Substitutions in a nanobody against a Blastococcus DUF3459 domain

The target was a DUF3459 domain-containing protein from an unclassified Blastococcus, and its sequence here may represent one domain of the protein. The site was a largely hydrophobic surface of β-strands, bordered by a helix and loops.

Target sequence: MLAVHRSLLALRRAHPDLVDSDLTAVEVDWDDADRWLVVHRGALRVVVNLAAEPREIDLDRPADEVLFATAELPGVDGSTVTMPPESAAVLSTR

Starting nanobody (VHH, 118 residues): QVQLQESGGGLVQAGGSLRLSCAASGTTDGIFLMGWYRQAPGKERELVAGILSGGSTMYADSVKSRFTISRDNAKNTVYLQMNSLKPEDTAVYYCAAYRLDYILTVYWGQGTQVTVSS

Predicted complex (target, then binder):
Amino acid sequence: MLAVHRSLLALRRAHPDLVDSDLTAVEVDWDDADRWLVVHRGALRVVVNLAAEPREIDLDRPADEVLFATAELPGVDGSTVTMPPESAAVLSTR
Amino acid sequence: QVQLQESGGGLVQAGGSLRLSCAASGTTDGIFLMGWYRQAPGKERELVAGILSGGSTMYADSVKSRFTISRDNAKNTVYLQMNSLKPEDTAVYYCAAYRLDYILTVYWGQGTQVTVSS
Repeated sequence: MLAVHRSLLALRRAHPDLVDSDLTAVEVDWDDADRWLVVHRGALRVVVNLAAEPREIDLDRPADEVLFATAELPGVDGSTVTMPPESAAVLSTR
Repeated sequence: QVQLQESGGGLVQAGGSLRLSCAASGTTDGIFLMGWYRQAPGKERELVAGILSGGSTMYADSVKSRFTISRDNAKNTVYLQMNSLKPEDTAVYYCAAYRLDYILTVYWGQGTQVTVSS
């Protein structure tokens, strides 16, 4: 519990766009045919691949850093992130 | 922490219907996506349906037009209406909630068994 909170505080301090807010009002890009979505939160992108296949997903801005991921990401190239099946990540952008 | 309470599973004959419920409790602000996955014995877990906090929905091709996901925002509860059930729908159904706070966290329910007999 405490170690988890220290990590969260460090991440929040480094990335102030992680301010707690109502996500019903934020911009979401999603594709129901290919089963993925990207939630926009300032310069952050929350990327979710709901498909059983890998997906290359465009962030519409160049990625800077992978802040959190539920699985190791195969690649990040410019504004494109390759997401493993059934995975999610938070990336910062420039 | 988020706790997910599933209900509504059971045994049903092919062609029948069931409605699953999943109530989220605890620290629920920051949940932006809820949905249902299923896993049959010996198979990989697969997405069934998802609903964004804004109301947009997603469905696996195998259940499209037969299943409907819906949400009661006041109760932090999602529902899966399953119609025209087939034996291949037999699985443990798991509710999942995706929460963004400082980090992304995925919460899972304990699962509810759905068995469709031929």

Every structure, and every judgment that binding rose, fell or held, came from computation rather than measurement. Numbering runs sequentially along each chain, without an antibody scheme. Substitutions were always in the binder, and each variant was built on and compared with the incumbent, the best design so far. The first incumbent was the starting nanobody, which had no reliable bound pose.

Variant 1. With M58→F/I103→L/T105→S, predicted engagement with the target faded. The substitutions put an aromatic ring in CDR2 and reshaped two CDR3 side chains. Neither design could be placed reliably on the target, so contacts offered no explanation.

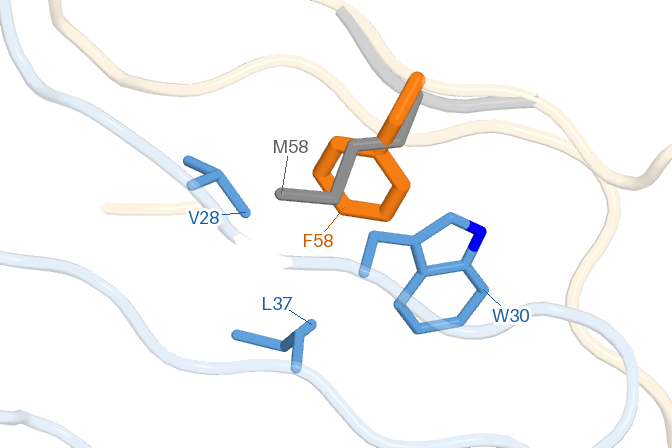
M58→F with target V28, W30 and L37; in the close-ups, old side chains are gray, new ones orange and target residues blue. Here and below, any dashes link polar atoms that lie close in one sampled model; some don't hold up in repeat predictions, and the text doesn't count them.

Variant 2. For M58→F/Y102→G, computed binding was lower. This time the CDR2 phenylalanine came with the removal of a large aromatic side chain from CDR3. The pose remained uncertain, and the two effects could not be separated.

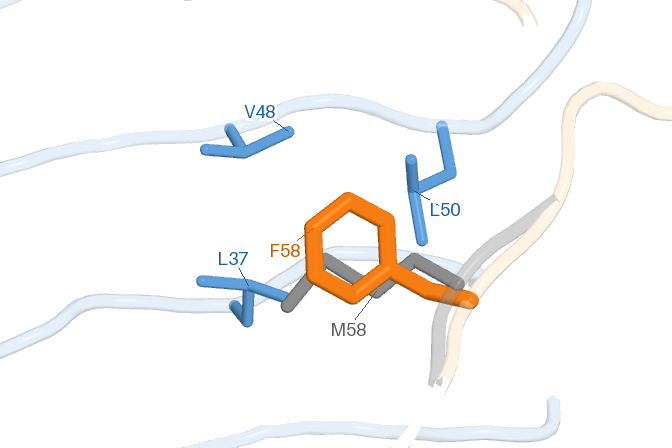
M58→F with target L37, V48 and L50.

Variant 3. With M58→F/Y102→G/T105→S in place, the binder was predicted to bind worse. Trimming a methyl group from position 105, on top of the previous pair, still gave no dependable interface to interpret.

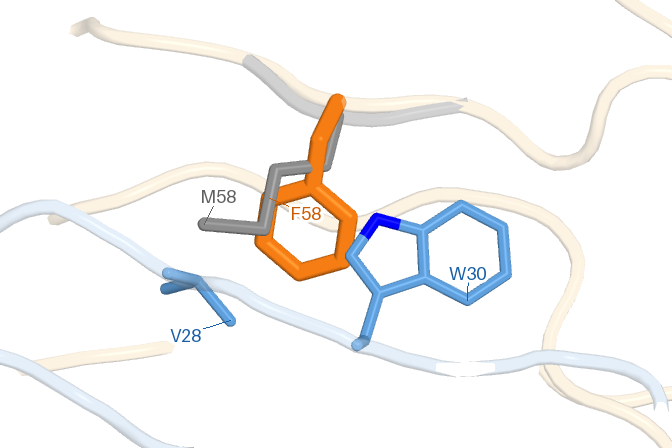
M58→F with target V28 and W30.

Variant 4. With I103→L/T105→S, the binder was expected to bind about as avidly as before. Both CDR3 substitutions were conservative, one moving a branch point and the other keeping a hydroxyl. No clear pose emerged, and the incumbent stayed.

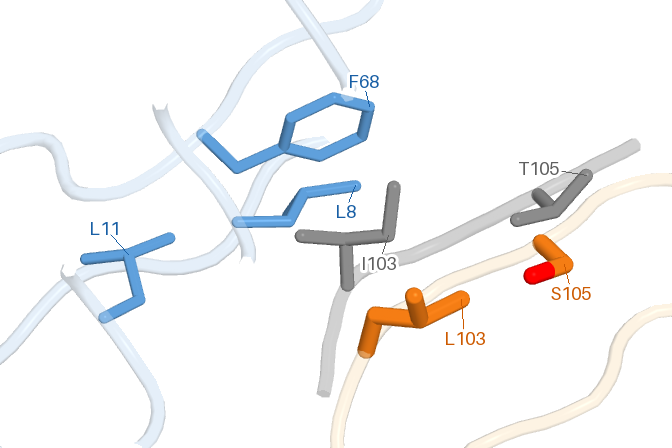
I103→L/T105→S with target L8, L11 and F68.

Variant 5. M58→F alone was classed as affinity-reducing in the prediction. Exchanging flexible methionine for a rigid ring did not settle the binder on the target. Every variant that had lost ground so far contained this substitution, and here it was enough by itself.

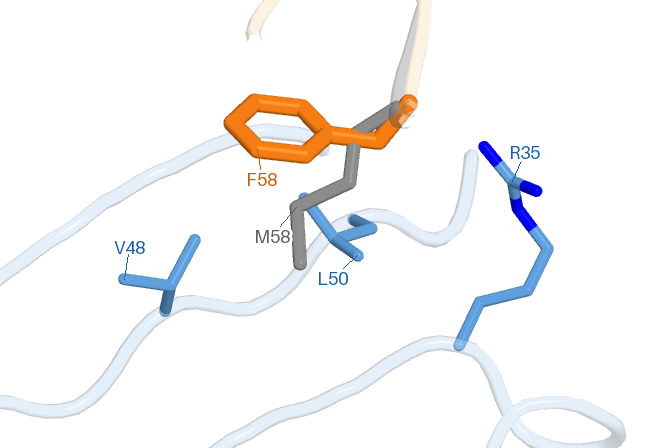
M58→F with target R35, V48 and L50.

Variant 6. With I31→E/S56→G/M58→F, predicted engagement intensified greatly. A well-defined pose appeared, in which binder F58 lay against target W30, D32, R35, L37 and L50. A phenyl ring suits such a patch, where aromatic and aliphatic groups meet the carbon portions of charged side chains. Binder E31 in CDR1 only grazed target L23, and G56 in CDR2 only grazed target W30.

Since M58→F alone had been unfavorable, the gain needed at least one of its companions. Glycine may have let CDR2 bend more easily, or glutamate may have suited an exposed position better than isoleucine, but neither was tested separately. All three were carried forward in the new incumbent.

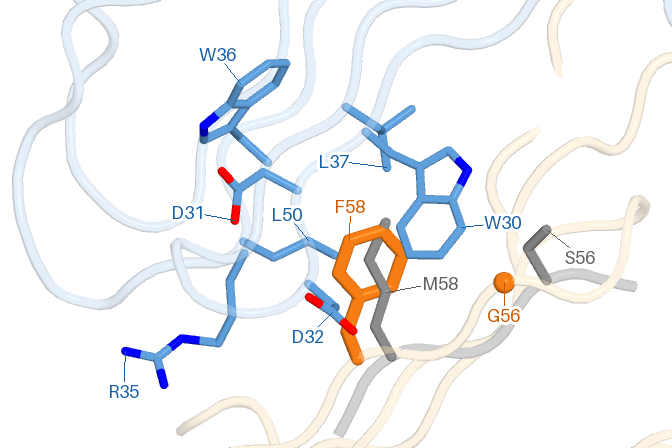
M58→F and S56→G with target W30, D32, R35, L37 and L50.

Variant 7. For G56→I/Y102→P/I103→G, computed binding was far lower. In the incumbent, binder Y102 and I103 both rested on target L8, with Y102 also reaching R12. The variant had no reliable pose. It removed that packing surface, constrained CDR3 with proline and added bulk beside target W30, any of which could have contributed.

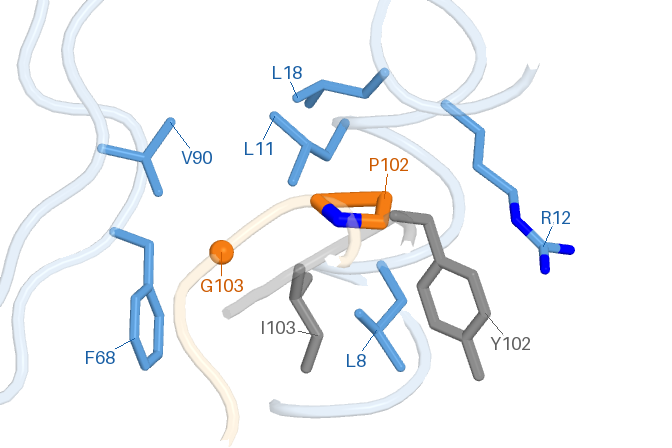
Y102→P and I103→G with target L8, L11, R12 and L18.

Variant 8. With Y98→V/Y102→Q in place, the binder was predicted to bind much worse. Binder Y98 had covered target V48, while Y102 had leaned on target L8 and R12. These CDR3 rings gave way to a short branched side chain and a polar one, and the pose became uncertain. Lost nonpolar contact was a plausible cause, though neither position could be singled out.

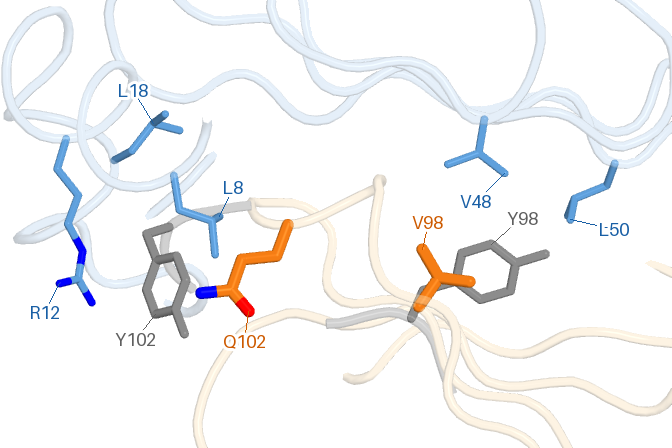
Y98→V/Y102→Q with target L8, R12, V48 and L50.

Variant 9. With V106→L, the binder was expected to bind far less avidly. Binder V106, late in CDR3, had made no lasting contact with the target, yet the variant could no longer be placed with confidence. Contacts did not explain this; the β-branched valine may have helped to hold the loop's shape.

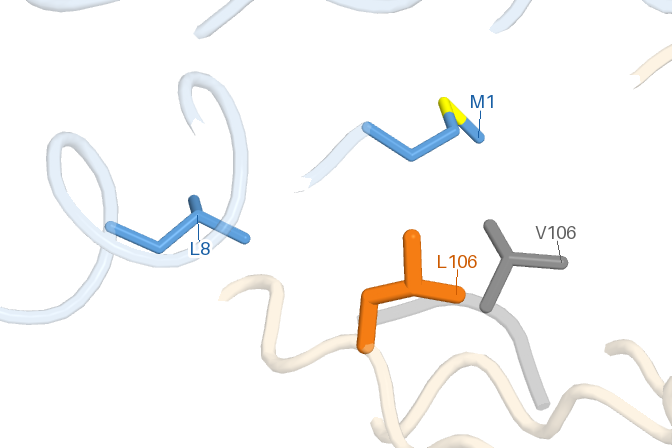
V106→L with target M1 and L8.

Variant 10. I103→L was classed as affinity-enhancing in the prediction. Binder I103 had rested on target L8, whereas L103 nestled among target L11, L18 and F68. Leucine branches one carbon farther from the backbone, which probably let it reach into this hydrophobic cluster. The same substitution had brought no gain alongside T105→S in variant 4, so its value apparently depended on the surrounding design. This variant became the incumbent.

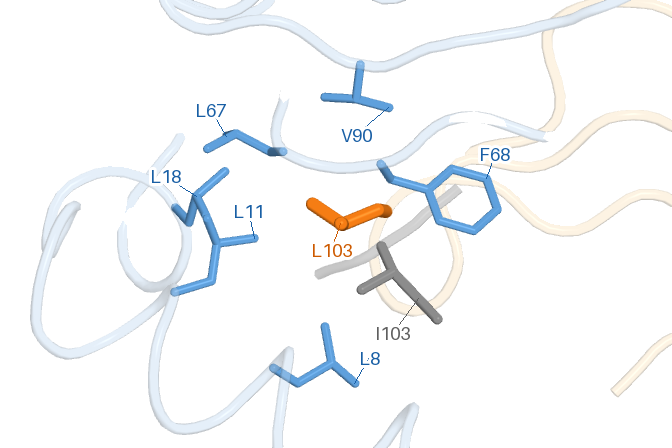
I103→L with target L8, L11, L18 and F68.

Variant 11. With Y59→L/L104→I, predicted engagement faded sharply. Binder Y59 in CDR2 had brushed target R35, and L104 in CDR3 had sat against target F68. No trustworthy pose remained. Moving the branch toward the backbone may have spoiled the fit at 104, but the loss of the tyrosine could equally have been responsible.

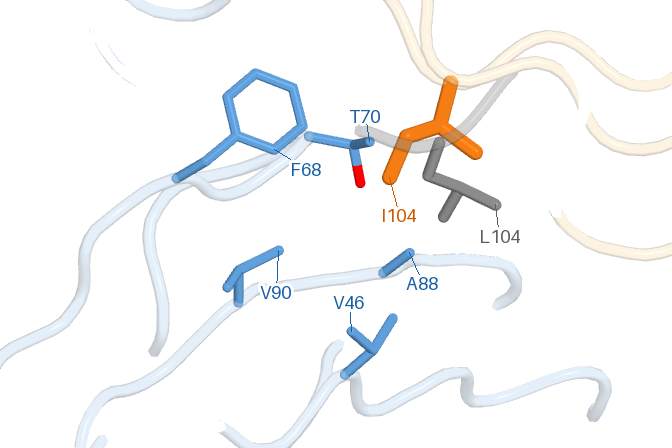
L104→I with target V46, F68, A88 and V90.

Variant 12. For L33→Y/F58→Y, computed binding was far lower. Binder L33 in CDR1 and F58 in CDR2 had shared target L37 and L50, with F58 extending to target W30, D32 and R35. The variant lacked a defined pose. Both substitutions added a hydroxyl, and the first added considerable bulk, which may have crowded the patch or buried a polar group without a partner.

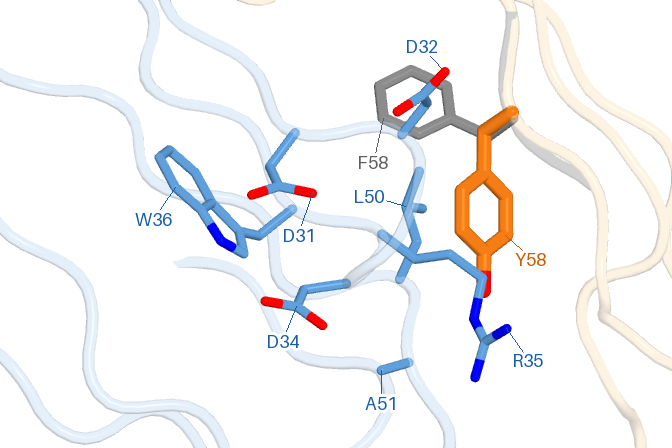
F58→Y with target D31, D32, R35 and L50.

Variant 13. With L52→M/G56→D in place, the binder was predicted to bind much worse. Binder L52 had fitted against target V28, W30 and L37, with G56 at the edge of W30, and this CDR2 arrangement gave way to an uncertain pose. Methionine may have filled the space less well, or aspartate may have brought unwelcome charge and backbone restriction.

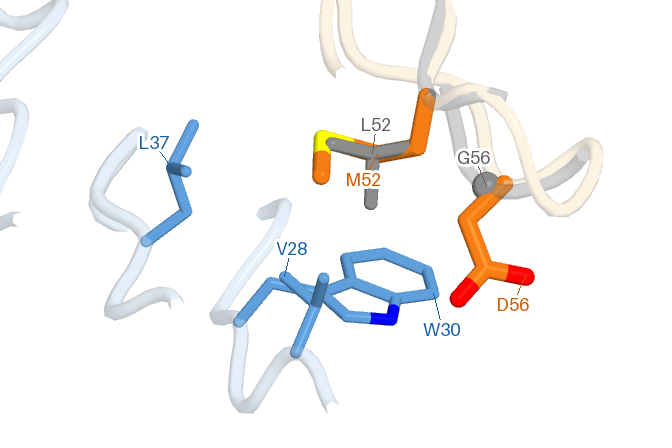
L52→M/G56→D with target V28, W30 and L37.

Variant 14. With F32→L, the binder was expected to bind far less avidly. Binder F32 in CDR1 had spanned target L37, V39, V46 and V48 on the strands, whereas the leucine variant had no dependable pose. Hydrophobicity alone appeared insufficient here, and the broad, flat ring probably mattered for covering these aliphatic side chains.

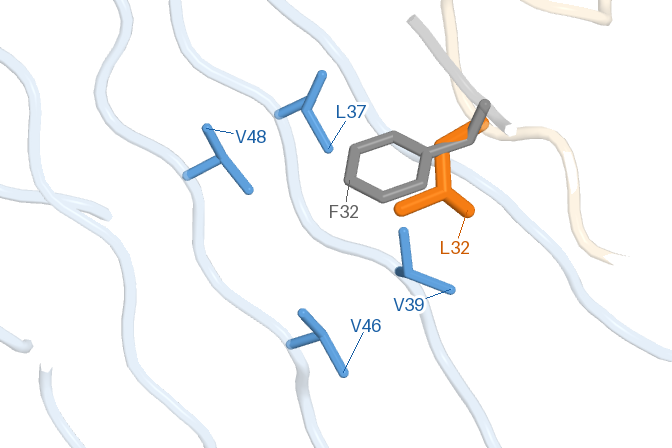
F32→L with target L37, V39, V46 and V48.

Variant 15. Y102→G/T105→S was classed as affinity-enhancing in the prediction. In the incumbent carrying L103, binder Y102 no longer held any stable target contact. Its replacement, G102, formed a backbone hydrogen bond to target R41, and binder L103 gained a contact with target L67. Position 105 stayed clear of the target both before and after.

Glycine's freedom may have let CDR3 turn its backbone toward R41 and seat L103 more fully, although the share due to S105 was not isolated. The same pair had accompanied a predicted loss in variant 3, on a different background. Both substitutions were kept in the new incumbent.

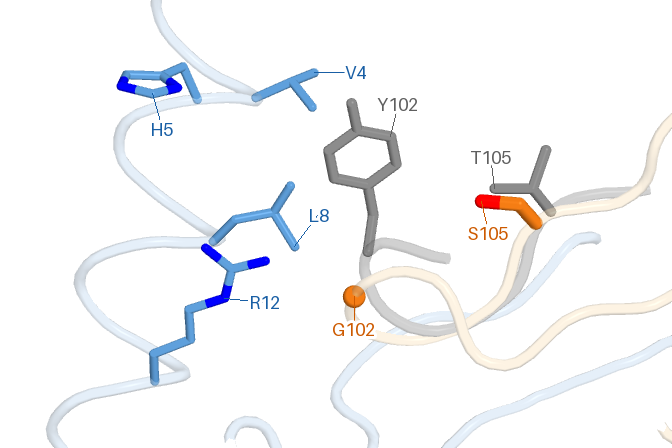
Y102→G/T105→S with target V4, H5, L8 and R12.

Variant 16. With F32→Y/G102→S, predicted engagement faded sharply. Binder F32 had lain across target L37, V39 and V48, and G102 had bonded to target R41. The variant could not be positioned reliably. A hydroxyl may have been costly on that nonpolar surface, or serine may have disfavored a backbone shape open to glycine.

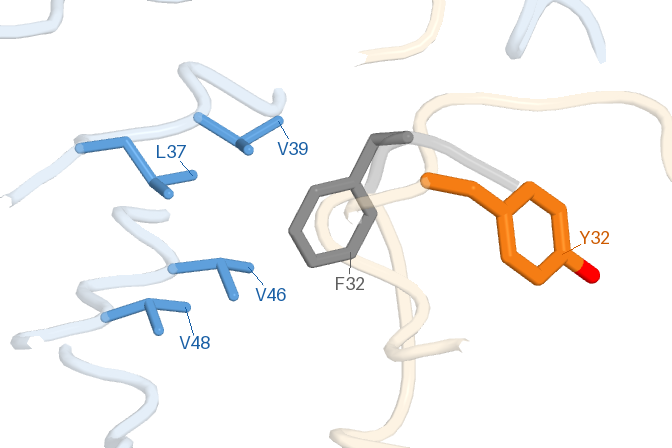
F32→Y with target L37, V39, V46 and V48.

Variant 17. For G30→A/F32→I/F58→I, computed binding was far lower. A pose survived, showing where the interface had thinned. Binder A30 in CDR1 skimmed target L23, as glycine had. Binder I32 kept target V39 but lost L37 and V48, while I58 kept target W30, D32 and R35 but lost D31, L37 and L50.

In CDR3, the bond from G102 to target R41 and the contact of L103 with target L67 also vanished. The shorter isoleucines seemed unable to cover the strands as the rings had, and the disturbance apparently spread to another loop. The individual contributions were not resolved.

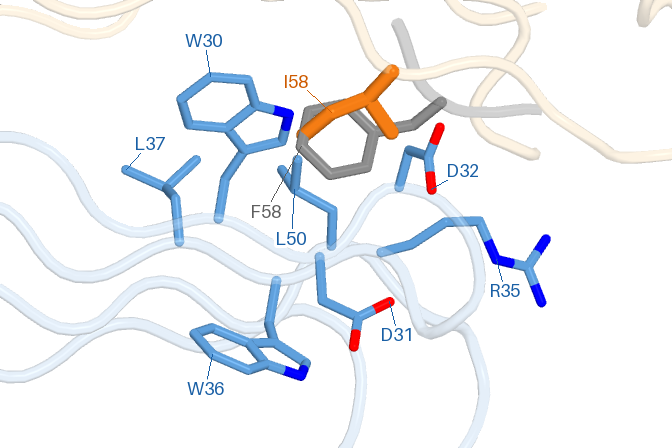
F58→I with target W30, D32, R35, L37 and L50.

Variant 18. With Y59→S/G102→D/L103→K in place, the binder was predicted to bind much worse. Binder Y59 and G102 had made backbone hydrogen bonds to target R35 and R41, respectively, and L103 had sat among target L11, L18, L67 and V90. No clear pose remained. Lysine would be costly to bury in that cluster, although the other two substitutions might also have disturbed the bonded backbone segments.

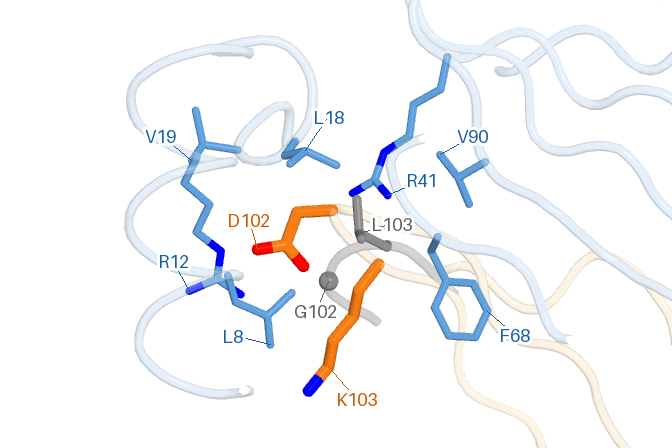
G102→D and L103→K with target L8, L18, R41, F68 and V90.

Variant 19. With L52→F, the binder was expected to bind far less avidly. Binder L52 had occupied the CDR2 contact with target V28, W30 and L37, and phenylalanine left the pose uncertain. The ring was probably too large or rigid for a space that accommodated leucine.

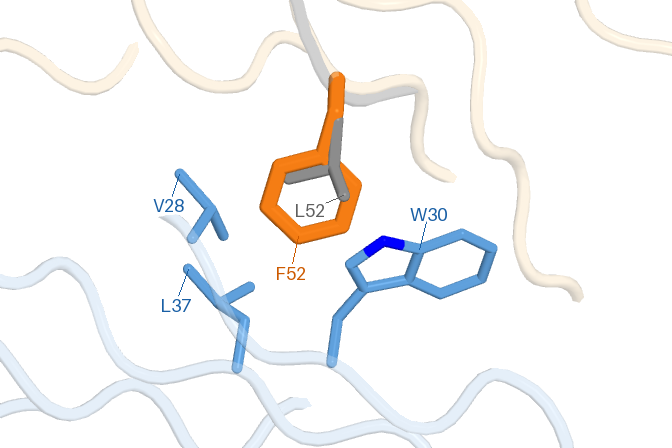
L52→F with target V28, W30 and L37.

The best design overall was variant 15, carrying I31→E/S56→G/M58→F/Y102→G/I103→L/T105→S. It had a confidently modelled interface and was predicted to bind far better than the starting nanobody.

Final sequence: QVQLQESGGGLVQAGGSLRLSCAASGTTDGEFLMGWYRQAPGKERELVAGILSGGGTFYADSVKSRFTISRDNAKNTVYLQMNSLKPEDTAVYYCAAYRLDGLLSVYWGQGTQVTVSS

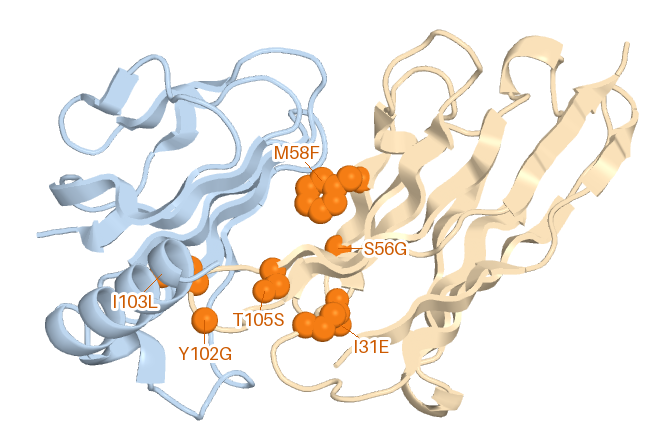
The whole final complex, with the target pale blue, the binder pale orange and side chains that differ from the start as orange spheres.

For this target, the predictions favored closely fitted hydrophobic side chains across the strands. They favored phenylalanine at binder position 32, over target L37, V39 and V48, and at 58, against the patch around target W30, L37 and L50, provided that E31 and G56, or at least one of them, came with it. Leucine suited position 52, beside target V28 and W30, and position 103, among target L11, L18, L67 and V90. Binder L33, framework L47, Y98, L100 and L104 completed the packing, though none was varied alone.

The favored polar contacts involved the target's arginines. Target R35 made a backbone hydrogen bond with binder Y59 and a salt bridge with framework D61, while target R41 bonded to the backbone of binder G102.

The predictions disfavored leucine at binder position 32, phenylalanine at 52 and leucine at 106, even though V106 made no lasting target contact. On the weaker evidence of combined substitutions, they also argued against tyrosine or isoleucine at 32 and 58, charge at 103, and replacing the glycines at 56 and 102. Side-chain shape appeared to count as much as hydrophobicity, and a substitution's value depended on the design around it.